# An antibody Fv against a recombinase catalytic domain

The surface covered by this antibody Fv consisted mostly of loops, with adjoining helix ends and part of a strand. It belonged to a resolvase/invertase-type recombinase catalytic domain-containing protein from Oscillospiraceae. All structures and binding outcomes here were computed predictions, not measurements.

Target sequence: MRAWLYCRVTNGWDADSRDHLALQKAELERFCAEQGLTVAGATMVTGSGKKELQELVRSGVDQDAYDVLVGVSATRFGGDILSLLQMGKALAEQGKGLCMVRENISTHPDIVLQSVSEPSESQEMRGLSL

Starting Fv: VH: EVQLQQSGAELVRPGASVKLSCTASGFTGYFAKMHWVKQRPEQGLEWIGRIVPSSGVARYAPKFQDKATITADTSSNTAYLQLSSLTSEDTAVYYCTRQQNKARVEYIYWGQGTTLTVSS VL: DIQMTQTTSSLSASLGDRVTISCRASQDINNNLNWYQQKPDGTVKLLIYYASNLDSGVPSRFSGSGSGTDYSLTISNLEQEDIATYFCQQNASFLWTFGGGTKLEIK

A model of the two together, with the target as the first chain:
């Protein structure tokens, strides 16, 4: 499965250090290694990323450049829920996935997300009146 | 064990239509793609098109846009290739392939091929 | 359309030899290249995907290399079962295209 990494910051000179392009890319590369995905390429964007993302969706559909598009979070893809759903649908019609690593969301059922063991630990902690 | 089982050889007359089948068994996962490939000795391998069975969306090579129709039946795990207005140029072996998007596994499997002979 | 060219249509070699089959794309395909083996009985099998990844169960004497427009399949220590036609194929586009094939014969 070929993965294309999408990394975006709003402002290159004011970007949060946790969300720097290099840190996003490194997080996505670790995810791909854990999943056994081949990294086919990366798109690194400063700004809105609207044009670059439209082109990347087009290249996935028309050029078959990747099998799954991967970002660290939904907000990296612009944060607009309607546009995100439309993008996911367009990719899925062509048998391609969209994955947001931090939210544990994938439109590709064969990508293994975090295990249920984390919810069990979270439930136990939440059950305590802290 | 995974298998792609294609329908048997066909002998048909010019101007007729034919529907070839390809049944998948033993595969797991989603977002598979089923492709059809034509082979003639002098023409090599030609990609006809593919379908995404989960969405029913098919795409075709321009040469086959008016010749071929690809469909799938998810309940029977079967993809179909329908060829219309048959001519001697359609005499070939037709392969189905299953493209699987799983990590760390074989991701393209080929059926055994179906021989189509168009004879007057 | 992306054209795939295998300039050698036929290759004759001896058991134990090392052979290299070349494939050229008409444009950069970014390693989106597969190699297939077609046996004389018509059976087709994937050997190499994404230019250099060996498919499961394929002998380690097969290897793939290259980048951009130029790619190669290498078979070391040639065996009798390697009698086949070898095809390269690009999947950088939804429109798959294949090289013309290289028929490998054992002397």
């Amino acid at each position: 499965m070929r993965a294309w990494l999408y990394c975006r910051v709003t402002n290159g000179w004011d970007a949060d250090s946790r969300d720097h392009l290099a840190l996003q890319k490194a997080e996505l590369e670790r995810f791909c290694a854990e999943q056994g995905l081949t990294v086919a390429g990366a798109t690194m964007v400063t700004g809105s990323g609207k044009k670059e993302l439209q082109e990347l969706v087009r290249s996935g559909v028309d050029q078959d450049a990747y099998d799954v598009l991967v970002g660290v979070s939904a907000t990296r893809f612009g944060g607009d829920i309607l546009s995100l759903l439309q993008m996911g649908k367009a990719l899925a019609e062509q048998g391609k996935g969209l994955c947001m690593v931090r939210e544990n969301i994938s439109t590709h059922p064969d990508i293994v997300l975090q295990s249920v063991s984390e919810p069990s630990e979270s439930q136990e902690m939440r059950g305590l009146s802290l | 064990e995974v298998q792609l089982q294609q329908s048997g050889a066909e002998l048909v007359r010019p101007g007729a239509s034919v529907k070839l089948s390809c049944t998948a068994s033993g595969f797991t996962g989603y977002f598979a793609k089923m492709h059809w490939v034509k082979q003639r000795p002098e023409q090599g391998l030609e990609w006809i098109g593919r379908i995404v069975p989960s969405s029913g969306v098919a795409r075709y090579a321009p040469k086959f846009q008016d010749k071929a129709t690809i469909t799938a039946d998810t309940s029977s795990n079967t993809a179909y290739l329908q060829l219309s207005s048959l001519t001697s140029e359609d005499t070939a072996v037709y392969y189905c392939t299953r493209q699987q998007n799983k990590a760390r596994v074989e991701y393209i499997y080929w059926g055994q091929g179906t021989t189509l002979t168009v004879s007057s | 359309d992306i054209q795939m060219t295998q300039t050698t249509s036929s290759l004759s070699a001896s058991l134990g030899d090392r052979v290299t089959i070349s494939c050229r794309a008409s444009q950069d395909i970014n390693n989106n290249l597969n190699w297939y083996q077609q046996k004389p009985d018509g059976t087709v099998k994937l050997l190499i995907y994404y230019a250099s990844n060996l498919d499961s169960g394929v002998p380690s004497r097969f290897s793939g290399s290259g980048s951009g427009t130029d790619y190669s399949l290498t078979i070391s220590n040639l065996e009798q079962e390697d009698i086949a036609t070898y095809f390269c194929q690009q999947n950088a586009s939804f429109l798959w295209t294949f090289g013309g094939g290289t028929k490998l014969e054992i002397k």

Binder residues carry H: (heavy chain) or L: (light chain) and are numbered sequentially along each chain. Target residues have no prefix. Each trial changed the incumbent, the best design so far, and only improvements were carried forward.

## CDR-H1 and the light-chain loops

Trial 1 made H:Tyr30Leu + L:Ser93Gly. The tyrosine had rested on Pro109, while the serine had grazed Gln63 and Asp64. The pair weakened predicted affinity relative to the incumbent. No reliable pose emerged; lost aromatic packing on proline was a possible cause, but the changes were not separated.

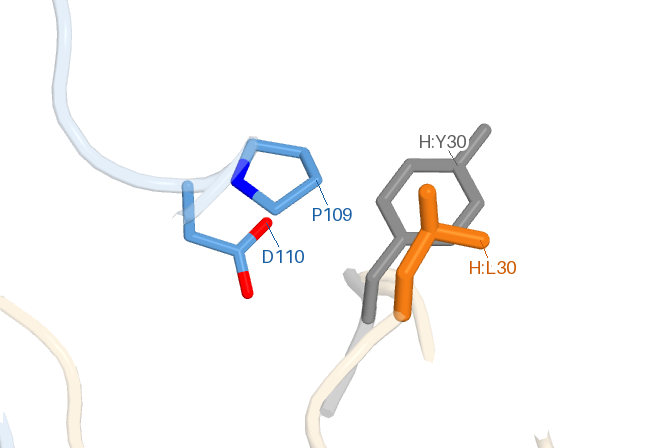
H:Tyr30Leu near Pro109 and Asp110, with the old side chain gray, the new one orange and target residues blue. Only one of the repeated predictions is pictured each time, with dashes for its possible hydrogen bonds; the text goes by what most predictions agree on, which may be fewer bonds.

Trial 2 made L:Phe94Leu, at a residue lightly touching Asp62, Gln63 and Asp64. Against the target, this form was predicted to perform far worse than the incumbent. It could not be placed confidently, and the ring's sparse contacts did not explain the loss in this background.

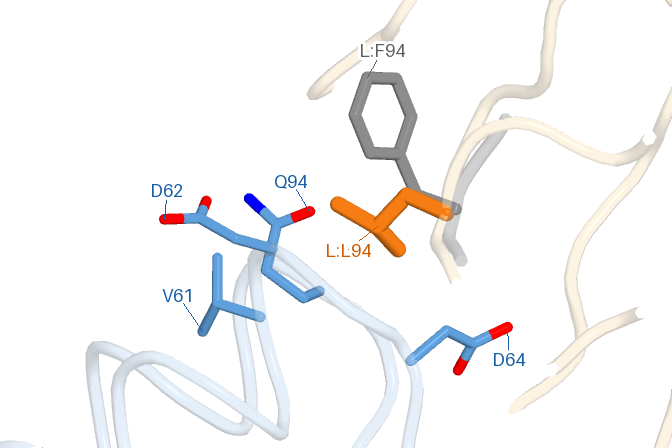
L:Phe94Leu beside Val61, Asp62, Asp64 and Gln94.

Trial 3 combined H:Phe31Tyr + L:Asn32Asp. The phenylalanine had lain against Ala92, Gly95, Lys96, Thr107 and His108, and the asparagine had hydrogen-bonded to Arg2. With both changes made, modelled recognition deteriorated sharply. Aspartate might have been expected to suit Arg2, but no dependable structure showed what either change did.

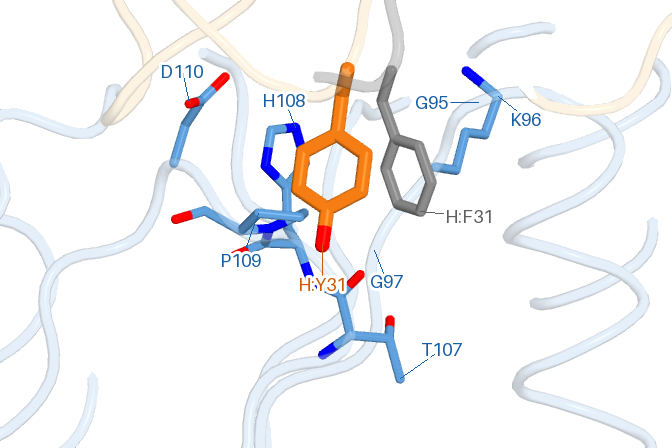
H:Phe31Tyr among Gly95, Lys96, Thr107 and His108.

Trial 4 made H:Gly29Leu + H:Asn101Asp + L:Asn32Leu. The glycine had brushed Asp110, H:Asn101 had contacted Met1 and Asp67, and L:Asn32 had bonded to Arg2. When these were applied, predicted binding went down. The pose was uncertain, but leucine could not keep the side-chain hydrogen bond, and Asp67 may have repelled the new aspartate.

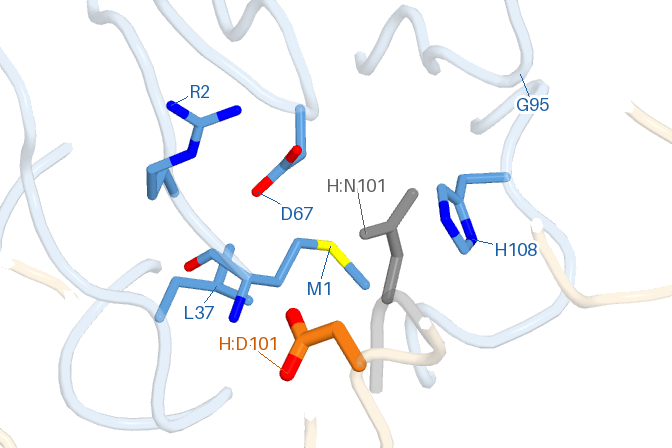
H:Asn101Asp near Met1, Arg2 and Asp67.

## CDR-H3 and the surrounding loops

Trial 5 combined H:Phe31Tyr + H:Ala103Pro. The phenylalanine had occupied the patch around Lys96 and His108, while the alanine had only skimmed Met1, Gln35, Gly36 and Leu37. Once the binder acquired both, the complex was predicted to be far more stable, and this design became the incumbent.

H:Tyr31 kept similar packing and hydrogen-bonded to the Thr107 backbone, while H:Pro103 settled against Met1, Leu37 and Asp110. Elsewhere, H:Tyr30 gained contact with Asp110, and H:Arg104 formed a backbone-to-backbone hydrogen bond with Gly36. Proline may have stiffened CDR-H3 in a useful shape, though neither change could take sole credit. The tyrosine's acceptance here cast suspicion on L:Asn32Asp in trial 3.

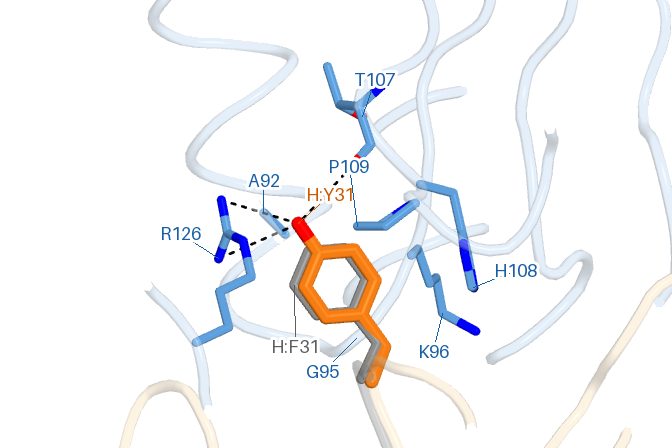
H:Phe31Tyr with Ala92, Gly95, Lys96, Thr107, His108 and Pro109.

Trial 6 made H:Lys102Trp + L:Phe94His. The lysine had touched Asp110 and shared a backbone hydrogen bond with Met1; the phenylalanine had grazed Asp62 through Asp64. In the prediction, these changes made the Fv bind far worse. No pose was trustworthy, but trading a flexible cation beside Asp110 for a bulky ring was a plausible cost.

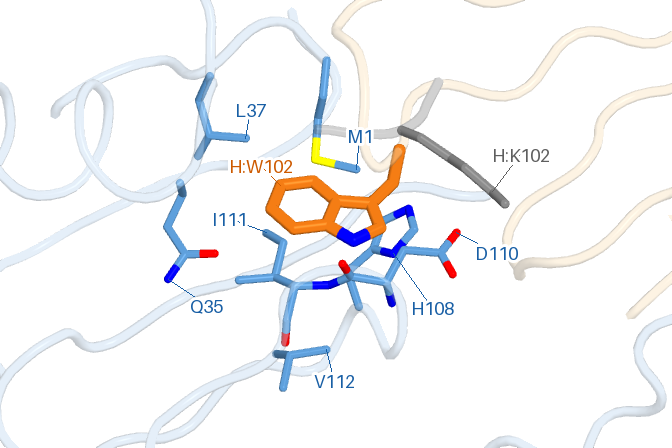
H:Lys102Trp near Met1, Leu37, His108 and Asp110.

Trial 7 made H:Glu106Gln, at a residue with no steady target contact. This change greatly weakened predicted affinity. The complex was left poorly defined, and direct contacts offered no explanation. Because glutamine is nearly the same size, the negative charge probably mattered, perhaps in organizing an otherwise basic loop.

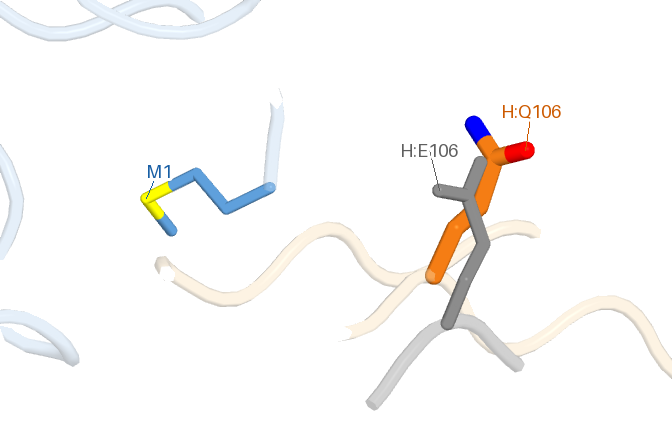
H:Glu106Gln shown with Met1.

Trial 8 combined H:Tyr31Arg + H:Val57Thr. The tyrosine had packed around Lys96 and His108 and bonded to Thr107, while the valine had just reached Glu93 and Gln94. This form was predicted to perform far worse than the incumbent. Its placement was unreliable. Losing the ring and bringing a positive charge near Lys96 may have hurt, although the threonine could also have contributed.

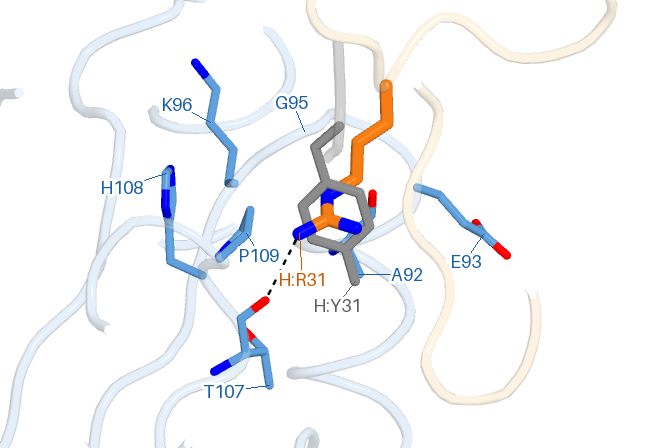
H:Tyr31Arg among Ala92, Lys96, Thr107 and His108.

Trial 9 made H:Ser55Asp + L:Phe94His. The serine had sat against Glu93 and hydrogen-bonded to its backbone; the phenylalanine had skimmed Asp62 through Asp64. With these changes made, computed recognition deteriorated greatly, leaving no convincing pose. Repulsion between aspartate and Glu93 was plausible, but the histidine, shared with trial 6, was also suspect.

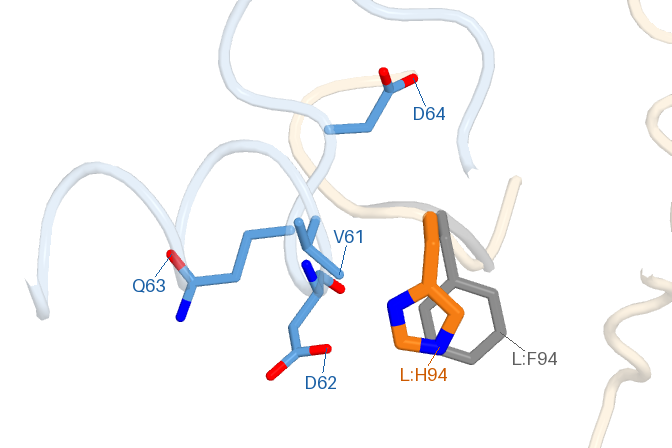
L:Phe94His beside Val61, Asp62, Gln63 and Asp64.

Trial 10 made H:Glu106Met, replacing the glutamate that lacked a lasting target contact. When it was applied, predicted binding fell steeply, and the Fv found no clear placement. Both a polar and a hydrophobic neutral replacement had now lost, strengthening the inference that the charge was useful.

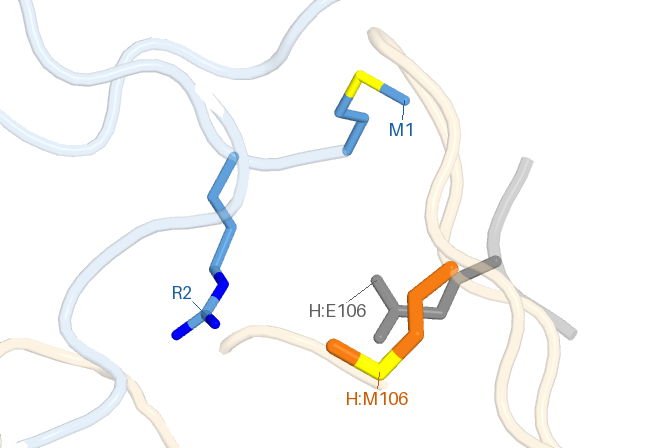
H:Glu106Met shown with Met1 and Arg2.

Trial 11 combined H:Tyr30Lys + H:Pro103His + L:Asn30Gly. The tyrosine had contacted Pro109, Asp110 and Arg126, its backbone bonding to Asp110. The proline had nestled against Met1, Leu37 and Asp110, and the asparagine had brushed Ala40. Once the binder acquired all three, the modelled complex was far less stable. Its geometry was uncertain, but disturbing two packing residues at once was a likely cause.

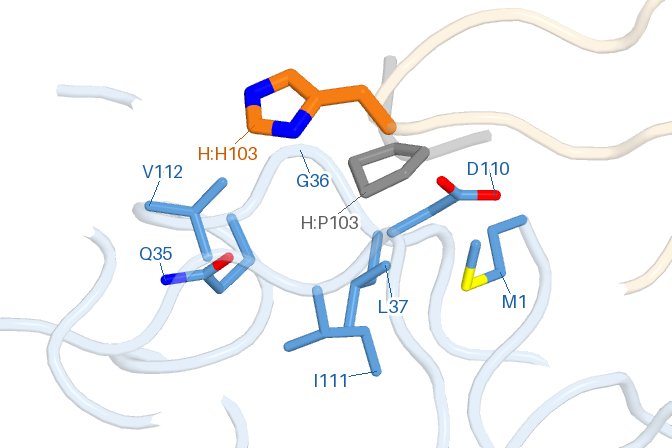
H:Pro103His near Met1, Gly36, Leu37 and Asp110.

## CDR-L3 and the heavy-chain loops

Trial 12 made L:Ala92Arg, where alanine had made only glancing contact with Gln63 and Asp64. In the prediction, this change made the Fv bind better, and it joined the incumbent. The arginine hydrogen-bonded to both the backbone and side chain of Gln63 and leaned on Ala65. Its longer polar reach apparently outweighed the loss of a hydrogen bond between H:Asn101 and Asp67.

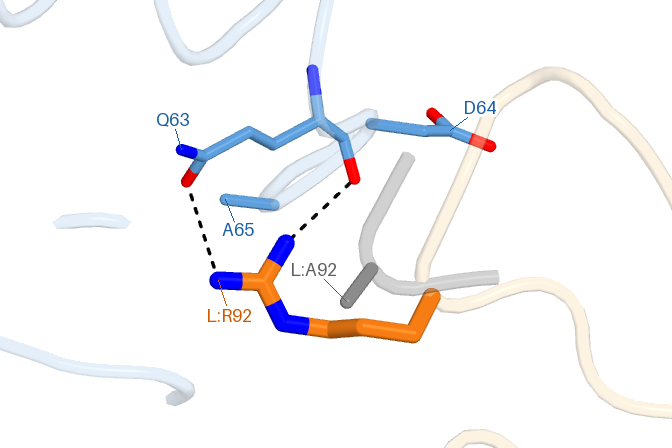
L:Ala92Arg beside Gln63, Asp64 and Ala65.

Trial 13 made H:Tyr30Arg + H:Asn101Pro + H:Arg104Tyr. The tyrosine had touched Pro109, Asp110 and Leu128, and the asparagine Met1 and Asp67. The arginine had hydrogen-bonded to the backbones of Glu34 and Gly36. Together the changes greatly weakened predicted affinity. Without a credible pose, lost ring packing, a proline-distorted loop and a broken bond to Glu34 all remained possible reasons.

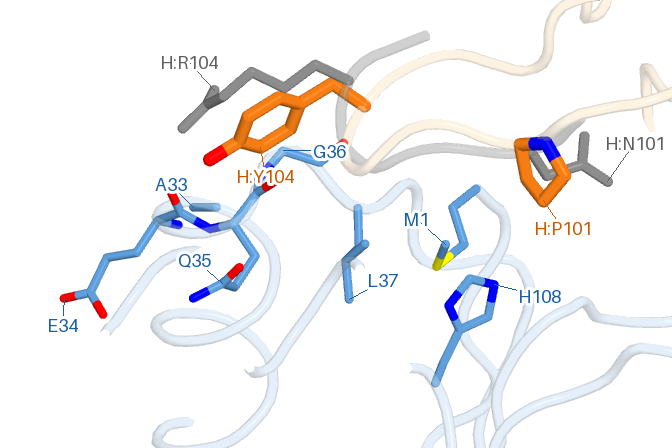
H:Arg104Tyr + H:Asn101Pro near Met1, Glu34, Gln35 and Gly36.

Trial 14 combined H:Tyr30Ile + H:Asn101Arg, replacing the same ring on Pro109 and the same asparagine beside Met1 and Asp67. This form was predicted to perform far worse than the incumbent and could not be positioned reliably. Every variant lacking H:Tyr30 had lost, suggesting that the ring mattered, though it was never changed alone.

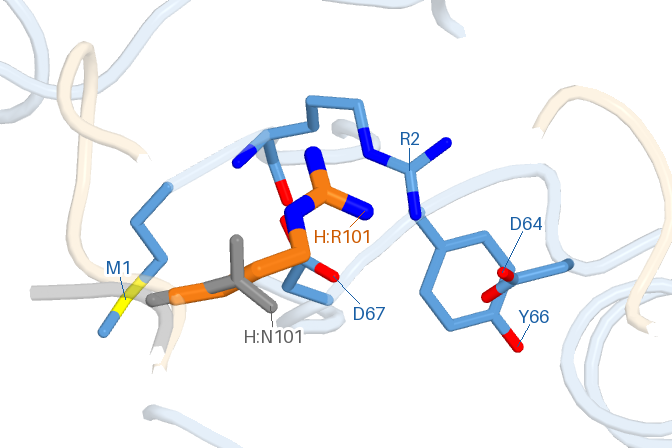
H:Asn101Arg near Met1, Arg2, Asp64 and Asp67.

Trial 15 combined H:Asn101Arg + L:Ser93Ile + L:Phe94Leu. The asparagine had contacted Met1 and Asp67. Both light-chain residues had grazed Asp62 through Asp64, and the phenylalanine also Val61. With these changes made, predicted recognition improved, and the design became the incumbent.

H:Arg101 formed salt bridges with Asp64 and Asp67 and a hydrogen bond to the Asp64 backbone, probably offsetting its closeness to the positive Arg2. L:Leu94 made a backbone-to-backbone hydrogen bond with Asp62, L:Ile93 remained peripheral, and H:Lys33 gained a bond to the Gly95 backbone. No change was isolated here. Both the arginine and the leucine had appeared in losing designs, so their value seemed to depend on the surrounding sequence.

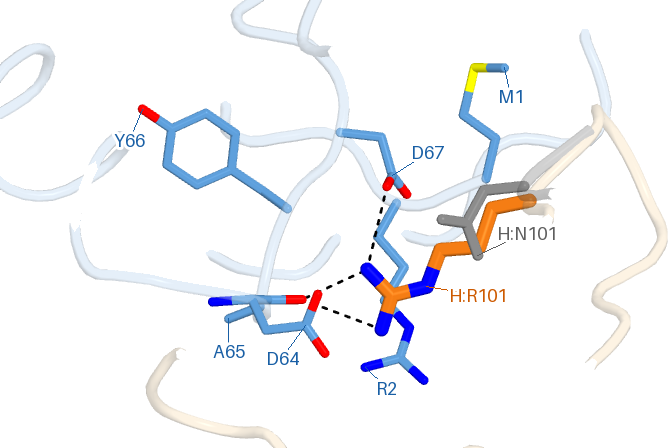
H:Asn101Arg with Arg2, Asp64, Ala65, Tyr66 and Asp67.

## The whole interface

The best design came from trial 15 and was predicted to bind far better than the start, with a confidently modelled interface. It carried H:Phe31Tyr + H:Asn101Arg + H:Ala103Pro + L:Ala92Arg + L:Ser93Ile + L:Phe94Leu.

Final Fv: VH: EVQLQQSGAELVRPGASVKLSCTASGFTGYYAKMHWVKQRPEQGLEWIGRIVPSSGVARYAPKFQDKATITADTSSNTAYLQLSSLTSEDTAVYYCTRQQRKPRVEYIYWGQGTTLTVSS VL: DIQMTQTTSSLSASLGDRVTISCRASQDINNNLNWYQQKPDGTVKLLIYYASNLDSGVPSRFSGSGSGTDYSLTISNLEQEDIATYFCQQNRILLWTFGGGTKLEIK

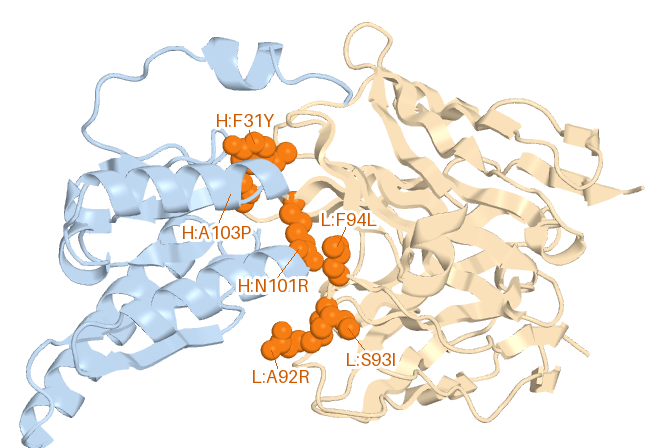
The final complex, with the target pale blue, the binder pale orange and side chains that differ from the start as orange spheres.

The predictions favored tyrosines at H:30 and H:31 against the patch around Lys96, His108 and Pro109, and a compact proline at H:103 against Met1 and Leu37. Along the acidic stretch from Asp62 to Asp67, they favored arginines: H:Arg59 and H:Arg101 for salt bridges, and L:Arg92 for hydrogen bonding to Gln63. H:Gln99, L:Asn91 and L:Trp96 added hydrogen bonds to Asp64.

Arg2 was met by a neutral amide at L:32, an aromatic ring at L:50 and an acid at H:106, which formed a salt bridge with it in the final model. Exposed target backbone was engaged by polar side chains, including H:Lys33, H:Ser55 and H:Arg104.

The predictions argued most directly against neutralizing H:Glu106, and against treating light contacts as free to change, since leucine at L:94 was accepted only alongside other changes. More tentatively, because the evidence came from combined changes, they disfavored removing the rings at H:30 and H:31, placing acids at H:55, H:101 or L:32, and introducing tryptophan at H:102 or histidine at L:94.